The starting design is a 90-residue minibinder that lays its second helix, and the loop leading into it, against a bacterial target annotated as "RNA signal recognition particle 4.5S RNA". Despite that name, the target chain is a protein, or possibly one domain of a protein.

Target sequence: MYLAIAILSVKPENKADYHKAAEFMADWSMKYGALEVMEAWEDTVPTGNVTDMRMAVNAPDDERIVAGWVIWPDKETLDRAKEAMGKGEGFEGYPEGDPPFDGSRLIFGEFEPLLTRGRKED

Starting binder: MSEAEKARMRKILVKRGRRVVAQVRELKALVKARGEPASSFFFFDVFNFVTQLLAFKRAAKRVGLSKNPEVFGRIERRLKEAMESLLSDD

Computed backbone of the complex, before any changes:
């Protein structure tokens, strides 16, 4: 199991367009071997004294934090998906229009699981 | 769109396509200078460039640039080569 995690900020007026792009990428990821995709829209994101999620992505005051992850079976599967994406495989239906968020402020990382607990009977 | 407007847009799109190629090459150079493997390129980096390439292809078709294989084909080839380089350890 191997994780890709992202934090970004999105203007509320772009939420529907973000959802459409995220839905495409979730479907694409599942097609290319992902086990799970989550996209989470800010409910409560507290301010910190040293840092917080808003500081981490330099979020404008009018934007909301989005947290997402994709769980892959292993790093090899993720790396094959990156290669397919780089060739544009499966991207014909990607939504037209301007990006619904400022990608220059998105942060992203890839992780090996340190500890897991699963949902039962979800 | 008039033929004059399309001709102006084709010139703008050529510049944009070349800029995307340069951005991919700059990222590769940065990662290589840090001694990082190709596997360190994140999903978002690849996503950002692929979506920019798709936007470029869609606009080029709309304004007739895709009918010019010397200009359009060269930009496409250079983007493909830059992306392949980004995803390799070379």
């Amino acid at each position: 199991m191997y994780l890709a995690i992202a934090i970004l900020s999105v203007k509320p007026e772009n939420k529907a367009d973000y959802h459409k792009a995220a839905e495409f990428m979730a479907d694409w990821s599942m097609k290319y071997g992902a086990l799970e995709v989550m996209e989470a829209w800010e409910d409560t994101v507290p301010t910190g004294n040293v840092t917080d999620m808003r500081m981490a992505v330099n979020a404008p005051d009018d934007e909301r934090i989005v947290a997402g992850w994709v769980i892959w079976p292993d790093k090899e599967t993720l790396d094959r998906a990156k290669e397919a994406m780089g060739k544009g495989e499966g991207f014909e239906g990607y939504p037209e229009g301007d990006p619904p968020f400022d990608g220059s402020r998105l942060i992203f990382g890839e992780f090996e699981p340190l500890l897991t607990r699963g949902r039962k009977e979800d | 769109m008039s033929e004059a407007e399309k001709a102006r847009m084709r010139k703008i799109l050529v510049k944009r396509g070349r800029r995307v190629v340069a951005q991919v090459r700059e990222l590769k150079a940065l990662v290589k200078a840090r001694g990082e493997p190709a596997s360190s390129f994140f999903f978002f980096d690849v996503f950002n460039f692929v979506t920019q390439l798709l936007a470029f292809k869609r606009a080029a078709k709309r304004v007739g640039l895709s009918k010019n294989p010397e200009v359009f084909g060269r930009i496409e080839r250079r983007l493909k080569e830059a992306m392949e380089s980004l995803l390799s350890d070379d």

Nothing here has been tested at the bench, and all structures and effects on binding are a model's predictions.

In the binder's loop, Ser39 and Phe41 make backbone hydrogen bonds to target Lys82, and Phe42 rests against target Phe108. Along the helix, binder Phe43, Val46, Phe47, Val50 and Thr51 cover a largely nonpolar surface that includes target Met25, Met85, Phe91 and Tyr94. Binder Phe44 lies by target Leu106, and binder Arg58 meets the target loop around Glu96. Each step mutates the best design so far, called the parent, and is judged against it.

Step 1 makes Arg58Met. The arginine hydrogen-bonds to the backbone of target Glu92 and Tyr94 and leans on Glu96. Our model estimates that the mutation diminishes binding, so the parent stays. The variant cannot be placed on the target with confidence, which leaves its contacts unknown, though methionine lacks the donor groups those hydrogen bonds require.

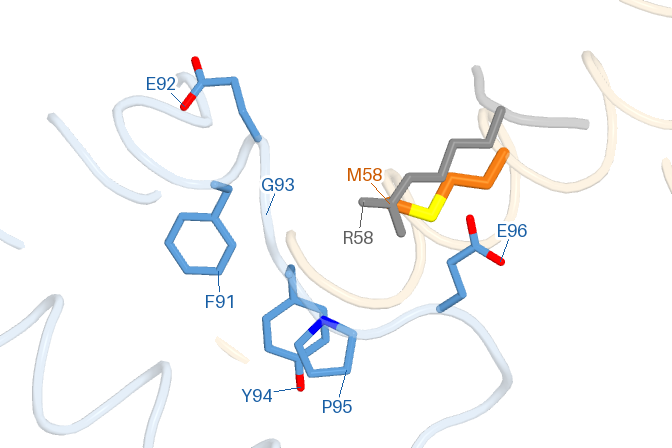
Arg58Met beside target Phe91 through Glu96, with the old side chain gray, the new one orange and target residues blue. Each close-up shows one of several predicted models, with close polar atoms joined by dashes; the text follows the consensus of the predictions, so the two can differ.

Step 2 makes Phe41Ile in the loop, where the phenylalanine's contact is a backbone hydrogen bond to target Lys82. Placed in the parent, it shifts predicted binding very favorably, and the variant becomes the new parent. Ile41 keeps that bond, and binder Arg58 gains a salt bridge with target Glu96. The branched side chain may steady the loop, but the local contacts do not explain so large a gain.

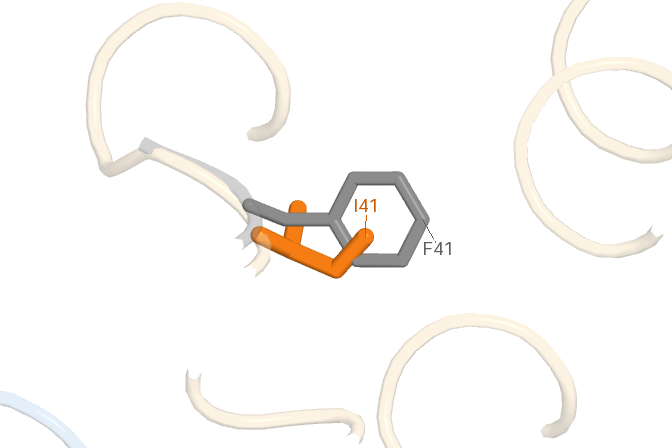
Phe41Ile, with no target residue near enough to draw.

Step 3 makes Arg58Leu, replacing a side chain that now has both the backbone bonds and the salt bridge to the target loop. With this mutation, the modelled association seems to deteriorate sharply, and it is dropped. Leu58 still touches target Glu96 but makes none of the polar links, which probably accounts for the loss.

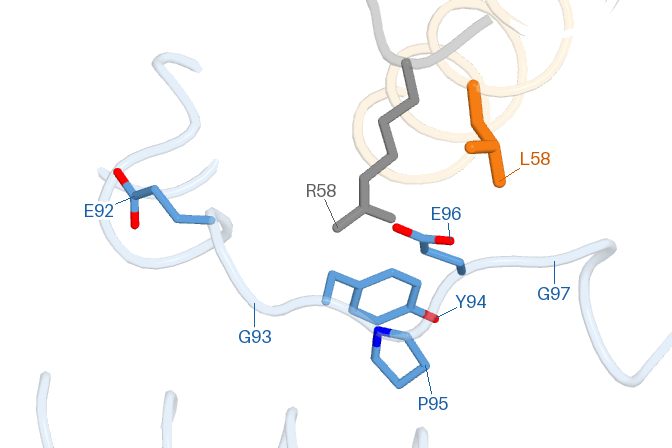
Arg58Leu beside target Glu92 through Gly97.

Step 4 combines Phe47Tyr + Leu87Met. Binder Phe47 sits against target Met25, Phe91 and Tyr94, while Leu87, on the binder's third helix, grazes target Lys82, Glu83 and Gly86. The model estimates that the pair weakens binding, and neither is kept. Tyr47 adds contact with target Met85 and a hydrogen bond to Tyr94, and Met87 meets target Lys82, but the binder's Arg58 salt bridge disappears. Added contacts do not guarantee a better design, and this step cannot say which mutation is responsible.

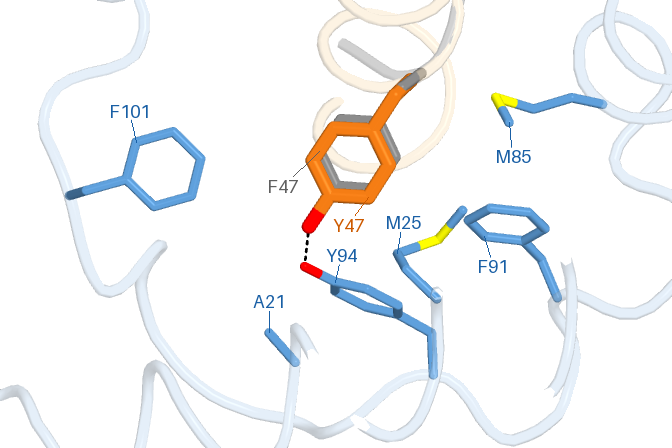
Phe47Tyr among target Met25, Met85, Phe91 and Tyr94.

Step 5 makes Ser39Tyr. In this parent, the serine forms backbone hydrogen bonds with target Lys75 and Lys82. The mutation shifts computed binding very unfavorably and is discarded. Tyr39 has no lasting contact with the target, suggesting that the bulky ring disturbs how the loop sits.

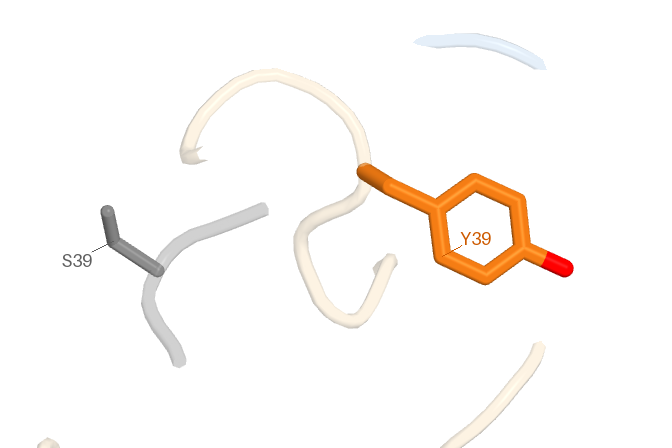
Ser39Tyr, with the old binder overlaid on the new pose and no target residue near enough to draw.

Step 6 makes Arg58His, again replacing the side chain that links to target Glu92, Tyr94 and Glu96. With histidine, the predicted association seems to deteriorate, so arginine stays. His58 only rests against target Glu96. Histidine is polar, but it is shorter and mostly uncharged, so the position appears to need arginine's reach and hydrogen-bonding tip.

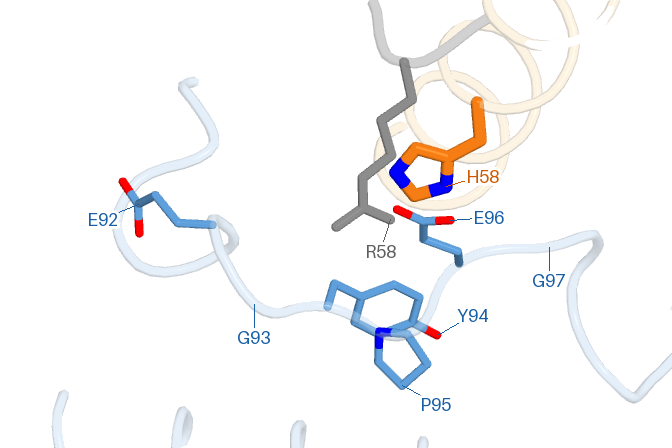
Arg58His beside target Glu92 through Gly97.

Step 7 makes Phe42Ser, removing a loop ring that lies against target Phe108. Our model estimates that this boosts binding, and it joins Phe41Ile in the parent. Ser42 still touches target Phe108, and binder Val46 gains contact with target Lys82. A small residue may let the loop settle more comfortably. The binder's Arg58 salt bridge is lost here too, so a design can evidently improve without it.

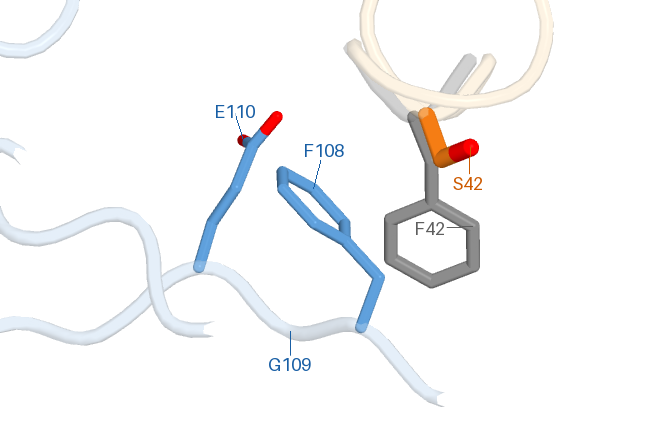
Phe42Ser beside target Phe108, Gly109 and Glu110.

Step 8 makes Ile41Met, where the isoleucine holds a backbone bond to target Lys82. Placed in the parent, methionine shifts predicted binding unfavorably and is set aside. The bond survives, but binder Ser42 loses target Phe108 and binder Phe43 loses target Trp72. This fits the idea that a side chain branched close to the backbone helps position its neighbors.

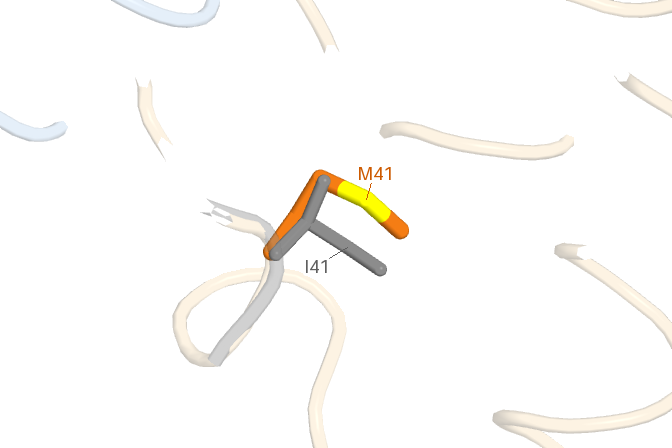
Ile41Met, with no target residue within drawing range.

Step 9 combines Ser39His + Phe43His. The serine has a backbone bond to target Lys82, and the phenylalanine nestles among target Met25, Trp28, Trp72, Leu78, Lys82, Met85 and Phe108. With both histidines, the modelled association seems to worsen, and the parent stands. His39 keeps the bond and touches target Lys75, while His43 loses target Met25 and the tryptophans. A polar ring may suit this greasy pocket poorly, although either mutation could carry the cost.

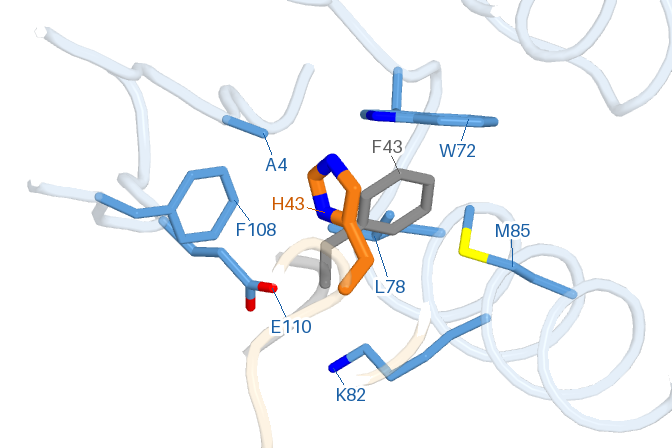
Phe43His among target Trp72, Leu78, Lys82, Met85 and Phe108.

Step 10 tries Ser39Tyr in the parent that now carries Ser42, where Ser39 bonds through the backbone to target Lys82. The model estimates diminished binding, and serine is retained. This time Tyr39 keeps the bond and leans on target Lys75, while binder Phe43 loses target Met25. Every variant with a larger residue at position 39 has fared worse, which suggests that small size matters here.

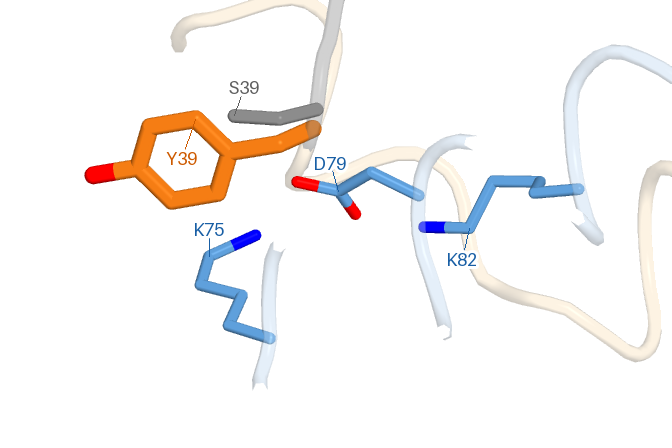
Ser39Tyr beside target Lys75, Asp79 and Lys82.

Step 11 combines Phe47Tyr + Ser85Asp. The phenylalanine contacts target Met25, Phe91 and Tyr94, and the serine has no stable partner on the target. In the parent, the pair leaves predicted binding about where it was and is not adopted. Tyr47 again adds target Met85 and a hydrogen bond to Tyr94. That bond may only repay the cost of stripping water from the hydroxyl. Binder Asp85 stays out of the interface.

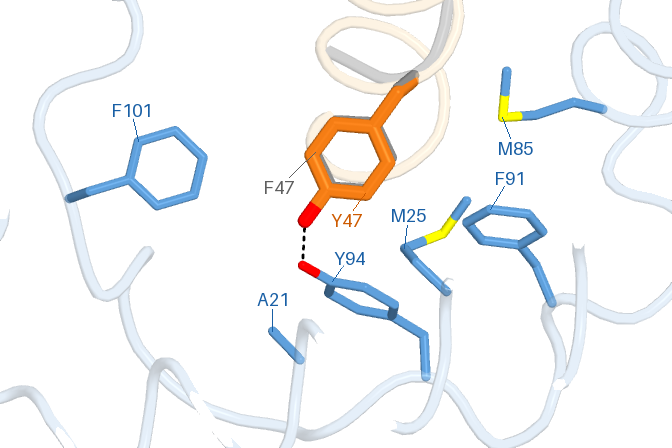
Phe47Tyr with target Ala21, Met25, Met85, Phe91, Tyr94 and Phe101.

Step 12 combines Phe44Glu + Arg58Pro. The ring lies on target Phe101, Gly103, Leu106 and Phe108, and the arginine bonds to the backbone of target Glu92 and Tyr94. With these mutations, the computed association seems to deteriorate greatly, and both are rejected. Glu44 keeps only target Leu106, and Pro58 just brushes target Glu96. A charge on a nonpolar patch and a proline within a helix are both plausible causes, and their effects cannot be separated.

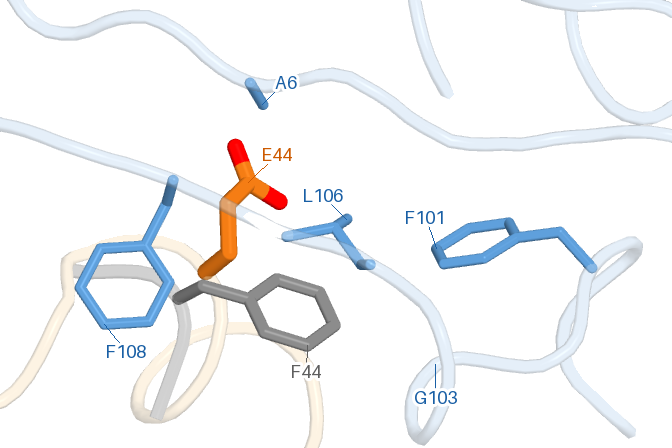
Phe44Glu among target Phe101, Gly103, Leu106 and Phe108.

Step 13 makes Leu54Tyr, at a helix position in only light contact with target Phe91 and Tyr94. Our model estimates a large loss of binding, so leucine remains. Tyr54 hydrogen-bonds to the backbone of target Gly88 and presses on Phe91, but binder Phe44 loses target Phe101 and Gly103. The larger ring may wedge the helix out of position.

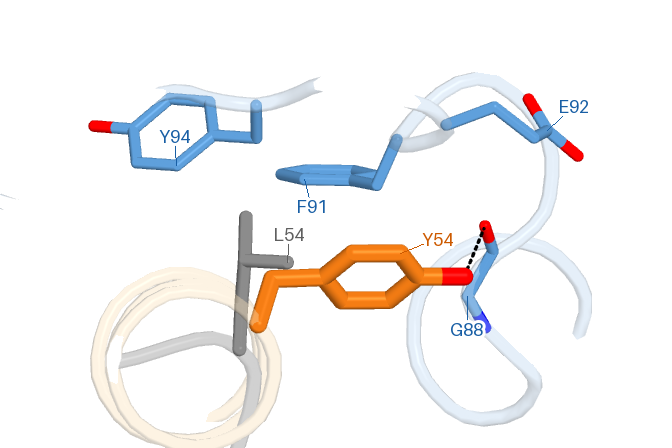
Leu54Tyr beside target Gly88, Phe91, Glu92 and Tyr94.

Step 14 combines Arg8Lys + Leu87Phe. The arginine, on the first helix, has no sustained target contact, and the leucine touches target Lys82. Placed in the parent, the pair leaves expected binding essentially unchanged and is not carried forward. Lys8 remains uninvolved, while Phe87 spreads over target Lys82, Glu83 and Gly86, a polar edge that probably offers a ring little reward.

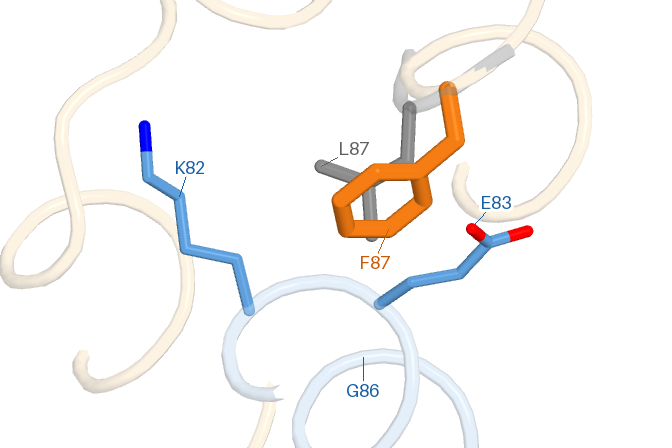
Leu87Phe beside target Lys82, Glu83 and Gly86.

Step 15 makes Phe44Tyr, adding a hydroxyl to the ring that covers target Phe101, Gly103, Leu106 and Phe108. With tyrosine, the predicted association seems to hold, and the parent is unchanged. Tyr44 keeps target Leu106 and Phe108, gives up Phe101 and hydrogen-bonds to the Gly103 backbone. Either aromatic residue appears to serve this patch.

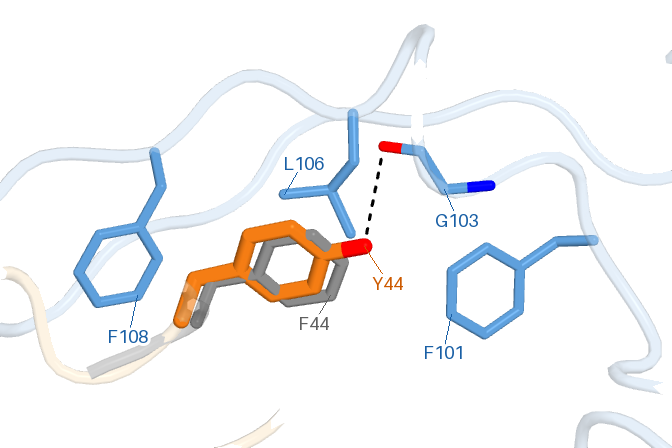
Phe44Tyr among target Phe101, Gly103, Leu106 and Phe108.

Step 16 combines Val46Ile + Arg62Asn. The valine sits on target Lys82 and Met85, and the arginine skims target Glu96. The model estimates no real change in binding, so neither is kept. Ile46 has the same partners as valine, and Asn62 drops out of contact. The extra carbon seems tolerated and the glancing contact dispensable.

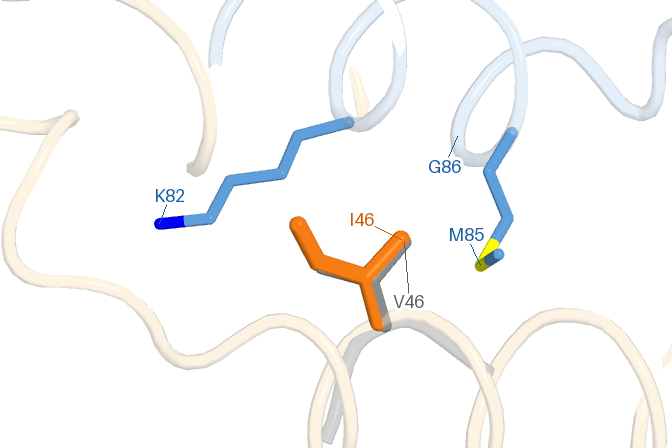
Val46Ile beside target Lys82, Met85 and Gly86.

Step 17 combines Phe43Leu + Leu79Phe. Binder Phe43 fills the pocket lined by target Met25, Trp28, Trp72, Leu78, Lys82, Met85 and Phe108, while binder Leu79 has no regular target contact. Placed in the parent, the pair shifts predicted binding favorably, and both are carried forward. Leu43 keeps target Leu78, Lys82 and Met85 and adds a backbone hydrogen bond to Glu110. Phe79 grazes target Gly86, and binder Ser39 regains its backbone bond to target Lys75. A smaller but still nonpolar residue at 43 may let the backbone seat better, though neither mutation can be credited alone.

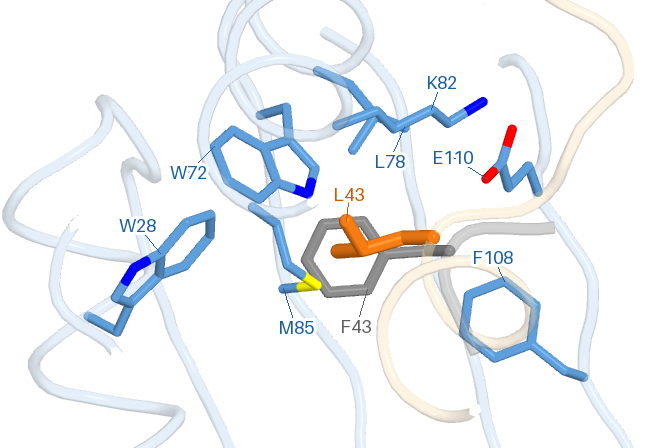
Phe43Leu among target Trp28, Trp72, Leu78, Lys82, Met85, Phe108 and Glu110.

Step 18 combines Ser42Asn + Leu87Phe. The serine touches target Phe108, and the leucine lightly meets target Lys82, Glu83 and Gly86. With this pair, the modelled association seems to hold, and the parent stays. Asn42 keeps target Phe108, and Phe87 settles on target Lys82 and Glu83. New nonpolar contacts appear elsewhere, perhaps offset by the loss of backbone bonds from binder Ser39 to target Lys82 and from binder Leu43 to target Glu110.

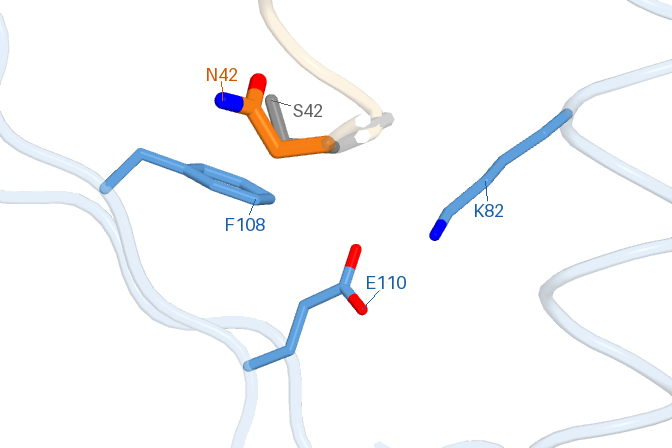
Ser42Asn beside target Lys82, Phe108 and Glu110.

The best design is the one from step 17, which carries Phe41Ile + Phe42Ser + Phe43Leu + Leu79Phe. It is predicted to bind far better than the start, and its interface is modelled with confidence.

Final binder: MSEAEKARMRKILVKRGRRVVAQVRELKALVKARGEPASSISLFDVFNFVTQLLAFKRAAKRVGLSKNPEVFGRIERRFKEAMESLLSDD

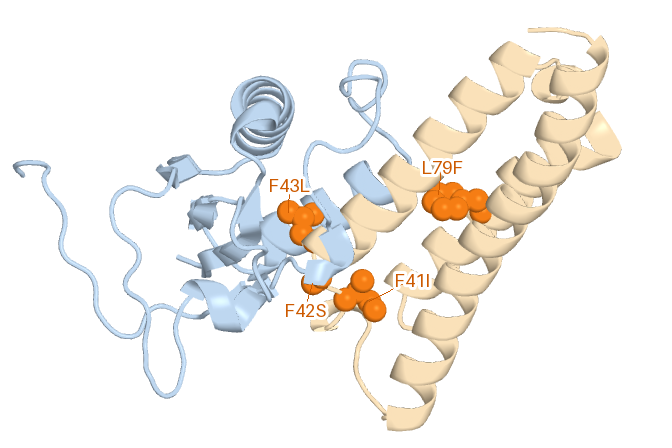
The whole final complex, with the target pale blue, the binder pale orange and side chains that differ from the start as orange spheres.

Against this target, the predictions favor a nonpolar helix face with hydrogen bonds at either end. Binder Leu43, Val46, Phe47, Val50 and Thr51 cover the surface formed by target Leu78, Met85, Met25, Phe91 and Tyr94, and an aromatic residue at binder position 44 covers target Leu106 and Phe108. At one end, the favored loop has small serines at 39 and 42 and a branched isoleucine at 41, with backbone bonds to target Lys75 and Lys82. At the other, binder Arg58 bonds to the backbone of target Glu92 and Tyr94, and no replacement tried matches it. Leucine at 43 is favored together with phenylalanine at 79.

The predictions argue against replacing Arg58, enlarging position 39 or putting tyrosine at 54. Less certainly, because the evidence comes from paired mutations, they also disfavor histidine at 43 and a negative charge at 44. Variants that add a hydroxyl at 44 or 47, or a larger side chain at 87, gain new contacts without any predicted gain in binding.